# Substitutions in a minibinder against a Nocardioides cold shock protein

The target surface covered by the binder consisted mainly of β-strands, with adjoining loops and a short helical segment. Aromatic side chains lay across it, among lysines, arginines and a few acidic residues. The target was a cold shock CspA family protein from Nocardioides, possibly one domain of it, and the binder was a helical minibinder of 93 residues.

Target sequence: MDKDLDVRRPDLDGVERFGTVRWFKQEKGYGRITADDGEVLFVHFSDIKGAGYRVLDEGQRVRFVWRGGVADHGRHHAEDVHIID

Starting design: MSVKERARREVERVRREARRELERLLRAGDRAGVYRLIEEYGRKLEEIASKVPDREFMKDVAVDNVGQVLEMSPSWAGRALFGMLEDLFGEVQ

Folding the sequences together gives this model.
């Protein structure tokens, strides 16, 4: 099974999506978001937006911009992540 | 010394080397160099892991060590490090 590249989804690149924080390691500044369609995405603390802290907690609802990379290490990830209560 | 203990020590050594080189490359603004470093880091981890039958043990050790490098990395480098771990071990946390 080839895991070097994530499946390309050009119709989703740059599209606002919604999901739930799966986990986030506050000390290390990264975690995973489960999008509403089930895809699990990487999130880095510097991509968390809004007023307040750049941390997430398991179970928080978020909105984010989905990115599908095409470079050598193109990984699907979440940018512009905002917590939505 | 057990094969697991030896592997853990090798992973820790490779982490220290990778962290040092990553800091240098980031300071120099050498993004292409960072991607090459991460590829080499993955190859070294794969070689070490191939010597230990317990894949879950190696996954835990690698995740802990790469996580320490990721915590000092900007988003794009951290993303590449996380991707390298998933390429080697599948789903990680």

All structures and outcomes were computed, with each mutant judged on its predicted interface and not in an assay. Each mutant was made from the running best and compared with it. The first running best was the starting design, which could not be placed reliably on the target. Substitutions always refer to binder residues.

1. The binder with G78Y + E86N was a weaker predicted hit than the running best. Both substitutions lay in helix 4, one adding a large aromatic ring and the other removing a negative charge. Neither design had a dependable binding mode, so contacts could not explain the decline. The starting design was retained.

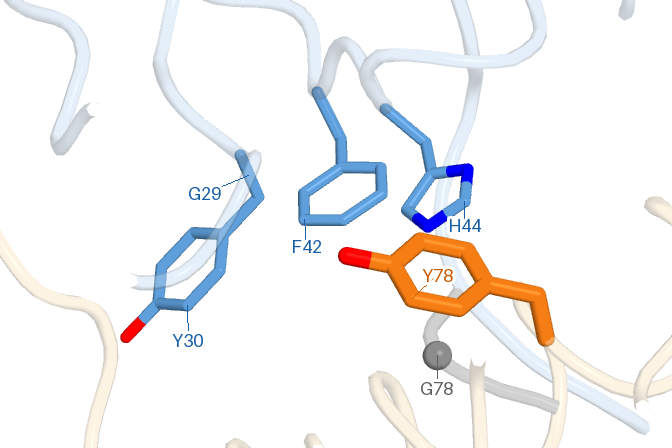
G78Y is shown with target G29, Y30, F42 and H44, with the old side chain in gray, the new one in orange and target residues in blue. Only one of the repeated predictions is pictured each time, with dashes for its possible hydrogen bonds; the text counts only contacts that most of the models share.

2. Once E91P was made, the binder was expected to grip the target about as tightly as the running best did. Proline removed a charge from a loop and would restrict its backbone, but the placement of the binder remained uncertain. The substitution was not kept.

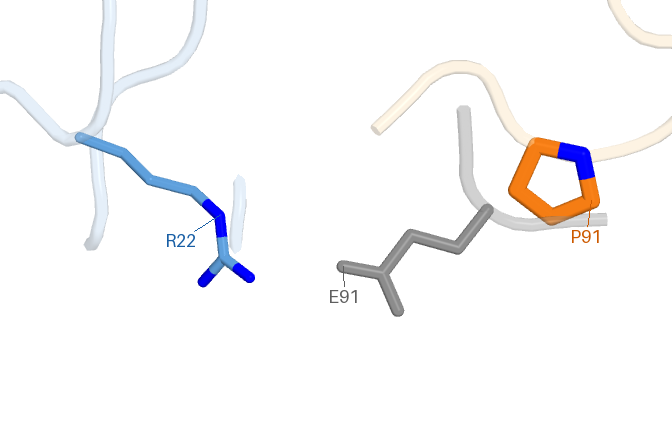
E91P is shown with target R22.

3. Relative to the running best, E39R gave a roughly equivalent binder in the prediction. It reversed a charge in helix 2, and the complex was poorly defined with either residue. The starting design remained the running best.

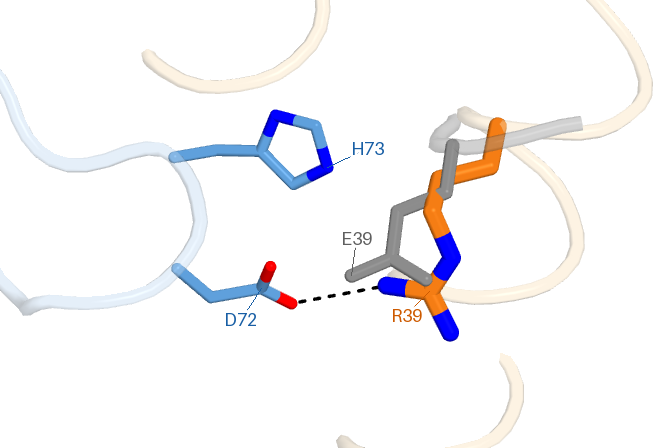
E39R is shown with target D72 and H73.

4. With G83F, predicted binding came out stronger than for the running best. The binder now adopted a well-defined position, with the new ring on helix 4 resting against target F42, D72 and R75. Phenylalanine can pack against both another aromatic ring and the long side chain of arginine, and it probably filled space that glycine had left empty. Replacing glycine may also have steadied the helix. G83F was carried forward.

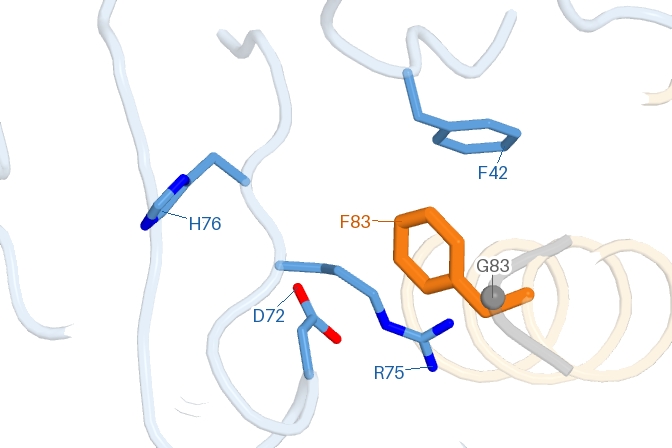
G83F is shown with target F42, D72, R75 and H76.

5. The F83K mutant was computed to be a weaker hit than the running best. The ring that had met target F42, D72 and R75 was gone, and the binder no longer docked convincingly. Although lysine could in principle pair with target D72, it offers no flat surface and would bring a positive charge near target R75. F83 was retained.

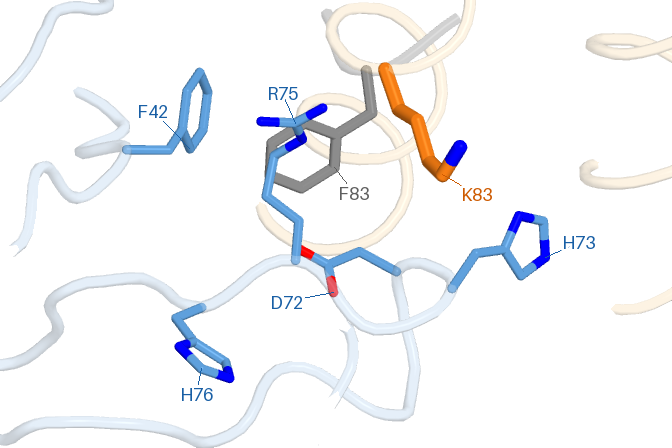
F83K is shown with target F42, D72, H73, R75 and H76.

6. With F83I in place, the binder was predicted to hold the target more loosely than the running best did. No reliable arrangement replaced the phenylalanine contacts with target F42, D72 and R75. Isoleucine is nonpolar but shorter and β-branched, which suggested that the site needed the reach and shape of a ring as well as hydrophobicity. The mutant was set aside.

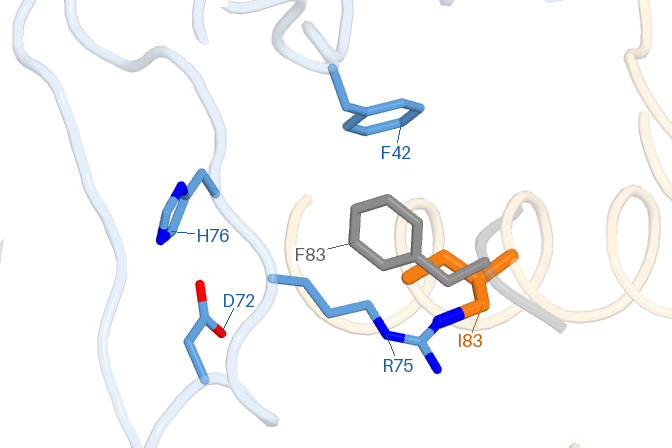
F83I is shown with target F42, D72, R75 and H76.

7. Relative to the running best, F82M + F83Y made a poorer predicted binder. Binder F82, also in helix 4, had lain against target Y30, R32 and F42, sharing the last of these with binder F83. The mutant could not be positioned with confidence. Either the loss of the ring at 82 or the added hydroxyl at 83 could have disturbed this cluster, and the two effects could not be separated. Both phenylalanines stayed.

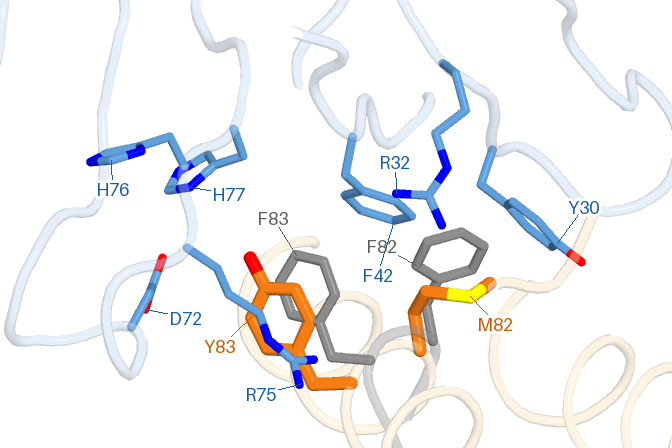
F82M + F83Y is shown with target residues including Y30, R32, F42, D72 and R75.

8. With L70M + E91Q, modelled binding was weaker than for the running best. Binder L70 in helix 3 had touched target Y30, while binder E91 had formed a salt bridge from its loop to target R22. The mutant had no trustworthy placement. A more flexible side chain at 70, the loss of charge at 91, or both may have been responsible, and neither substitution was kept.

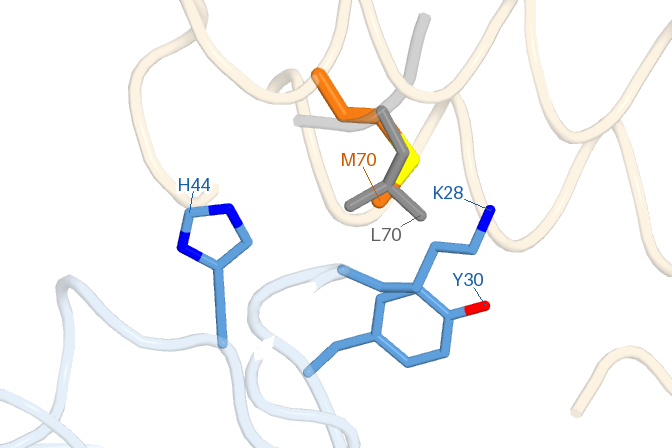
L70M is shown with target K28, Y30 and H44.

9. The binder with E86D was a weaker predicted hit than the running best. Binder E86 had formed a salt bridge with target R32, whereas the mutant complex was ill defined. Aspartate keeps the charge but is one carbon shorter and less favorable in a helix. The contacts did not establish whether reach or helix stability mattered, and the running best was unchanged.

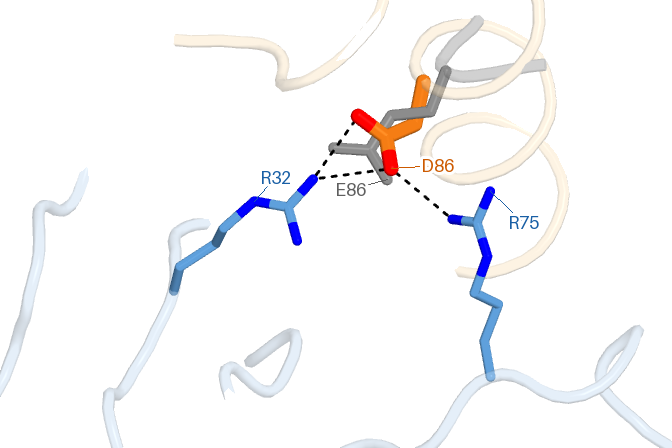
E86D is shown with target R32 and R75.

10. Once L70I was made, the binder was predicted to grip the target far more tightly than the running best did. Isoleucine preserved the packing against target Y30, and a backbone hydrogen bond now joined this position to target H44. Elsewhere, binder E71 came to rest against target K28, and binder Q93 gained a backbone hydrogen bond to target Y30. Because leucine and isoleucine differ only in branching, the large gain probably reflected a better fit that let other parts of the binder settle onto the surface. L70I was carried forward with G83F.

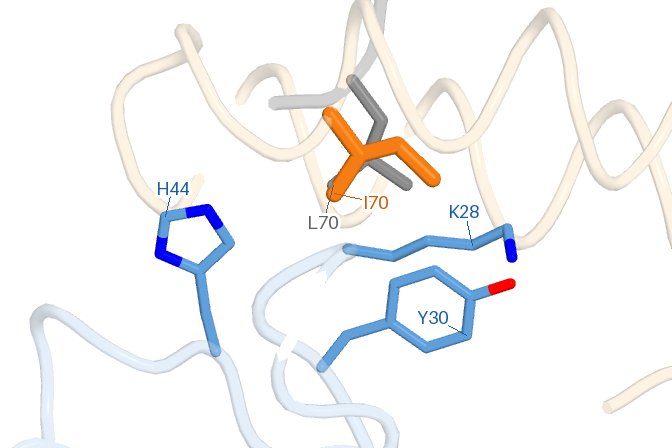
L70I is shown with target K28, Y30 and H44.

11. Compared with the running best, F83H gave a poorer binder in the prediction. Histidine lay against target R75 and hydrogen bonded to it, but no longer packed with target F42 or D72. The backbone hydrogen bond from binder Q93 to target Y30 also disappeared. The new bond from this smaller, more polar ring apparently did not make up for the lost packing, and F83 was retained.

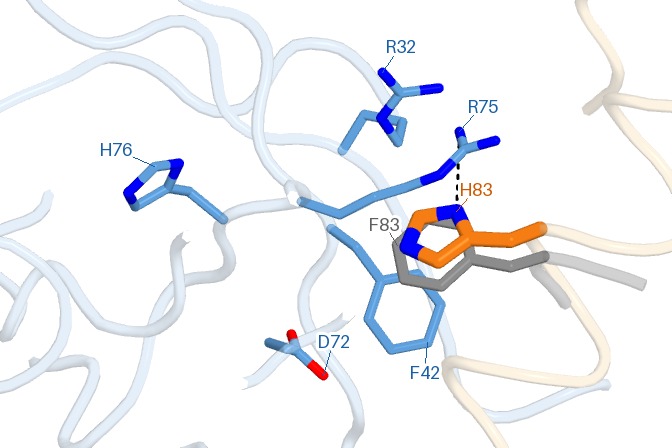
F83H is shown with target R32, F42, D72, R75 and H76.

12. With F82L, computed binding came out far weaker than for the running best. Phenylalanine had spanned target Y30, R32 and F42, and with leucine the binder lost its defined position. This single substitution isolated position 82 and suggested that a smaller aliphatic side chain could not replace a ring that met two target aromatics. It was not kept.

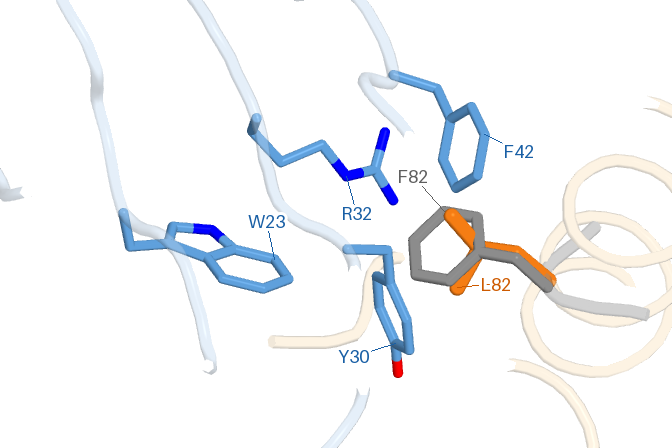
F82L is shown with target W23, Y30, R32 and F42.

13. The E71R + R79H mutant was modelled as a weaker hit than the running best. In binder helix 3, R71 still touched target K28 but lacked the hydrogen bond between the two backbones seen with E71. In helix 4, binder R79 had packed against target F42, D72 and H77, with a salt bridge to D72 and a hydrogen bond to H77. Histidine instead met target F42, R75, H76 and H77 and hydrogen bonded to the H76 backbone. Loss of the salt bridge was a plausible cause, although neither substitution was tested alone. The running best stood.

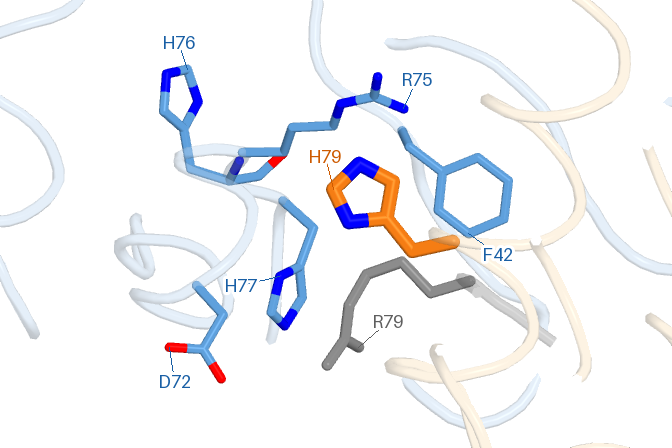
R79H is shown with target F42, D72, R75, H76 and H77.

14. After E71Q + R79F, the binder was expected to hold the target more loosely than the running best did. Binder Q71 stayed against target K28, but the backbone bond to that residue gave way to a hydrogen bond with the backbone of target E27. Binder F79 contacted target F42, R75, H76 and H77 without the polar interactions of arginine. Binder F83 also lost contact with target D72, and binder Q93 lost its backbone bond to target Y30. Aromatic packing at 79 may have been a poor exchange for charge pairing, though the change at 71 could have contributed. Neither was kept.

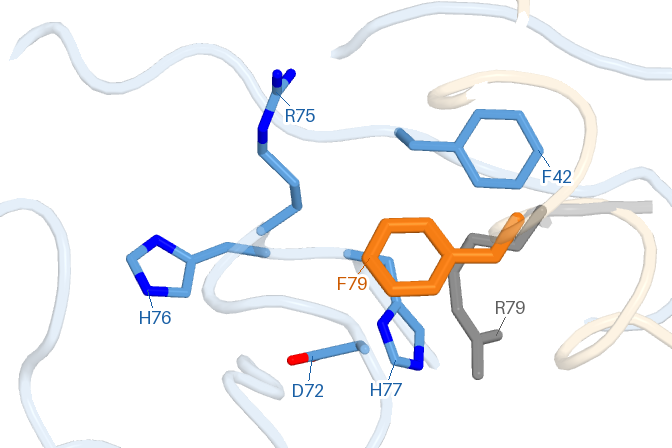
R79F is shown with target F42, D72, R75, H76 and H77.

15. Relative to the running best, F83Q + Q93M made a far poorer predicted binder. Like histidine, glutamine at 83 touched and hydrogen bonded to target R75 while giving up target F42 and D72. At the binder's C-terminus, Q93 had packed with target W23 and K25 and made a backbone bond to target Y30. Methionine packed only with W23, and the backbone bond moved to K25. The salt bridge between binder D87 and target R75 was also lost. New contacts from binder Y35 to target H73 and from binder F82 to target W23 did not compensate, nor did a salt bridge from binder D64 to target K28. The decline fitted the other replacements of F83, but its size could not be assigned to one substitution. Both were discarded.

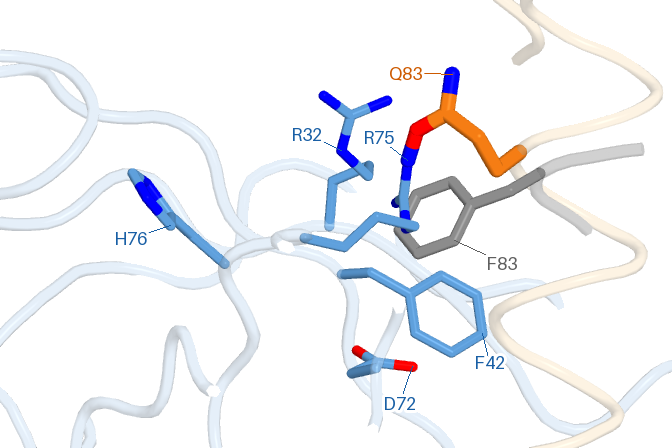
F83Q is shown with target R32, F42, D72, R75 and H76.

16. With E71R + E86Y, predicted binding came out stronger than for the running best. Binder R71 lost the backbone hydrogen bond with target K28 but still lay against that residue and now reached target F45. Binder Y86 only grazed target R32, in place of the former salt bridge, and binder F83 lost contact with target D72. Arginine packing against an aromatic ring may have helped, but E71R had also appeared in the weaker mutant 13, without that contact. Neither substitution could be credited alone, and both were carried forward.

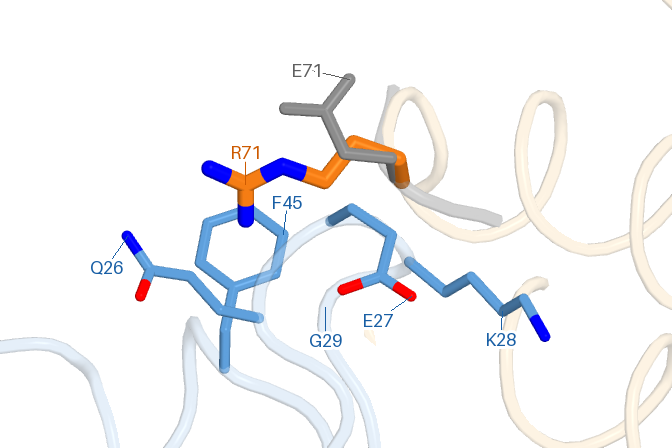
E71R is shown with target Q26, E27, K28, G29 and F45.

Mutant 16 was the best design overall, carrying L70I + E71R + G83F + E86Y. It ranked far above the starting design, and its interface was predicted with confidence.

Final design: MSVKERARREVERVRREARRELERLLRAGDRAGVYRLIEEYGRKLEEIASKVPDREFMKDVAVDNVGQVIRMSPSWAGRALFFMLYDLFGEVQ

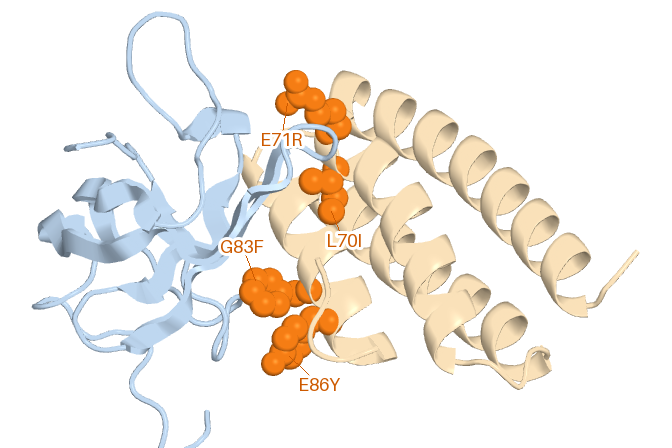
The whole final complex is shown with the target in pale blue, the binder in pale orange and the side chains that differ from the start as orange spheres.

Overall, the predictions favored a binder that covered target Y30, F42 and the neighboring arginines with phenylalanines at positions 82 and 83. They also favored isoleucine over leucine at binder position 70, against target Y30 and beside H44. Single substitutions supported all three choices. Evidence for arginine at 79, paired with target D72, and for the combination of binder R71 and Y86 came only from double mutants. Around this core, the final model placed binder V63 against target K28, binder S73 and S75 at target H44, binder D87 in a salt bridge with target R75, and binder Q93 against target W23 and K25, although none of these was varied alone.

The predictions disfavored leucine at binder position 82 and glycine, aliphatic, charged or polar replacements at 83, even those that added a hydrogen bond. Aspartate at 86 was also unfavorable, yet the best design did without the salt bridge to target R32. The clearest preference was for closely fitting nonpolar side chains on the target's aromatic face, with charged and polar contacts around them.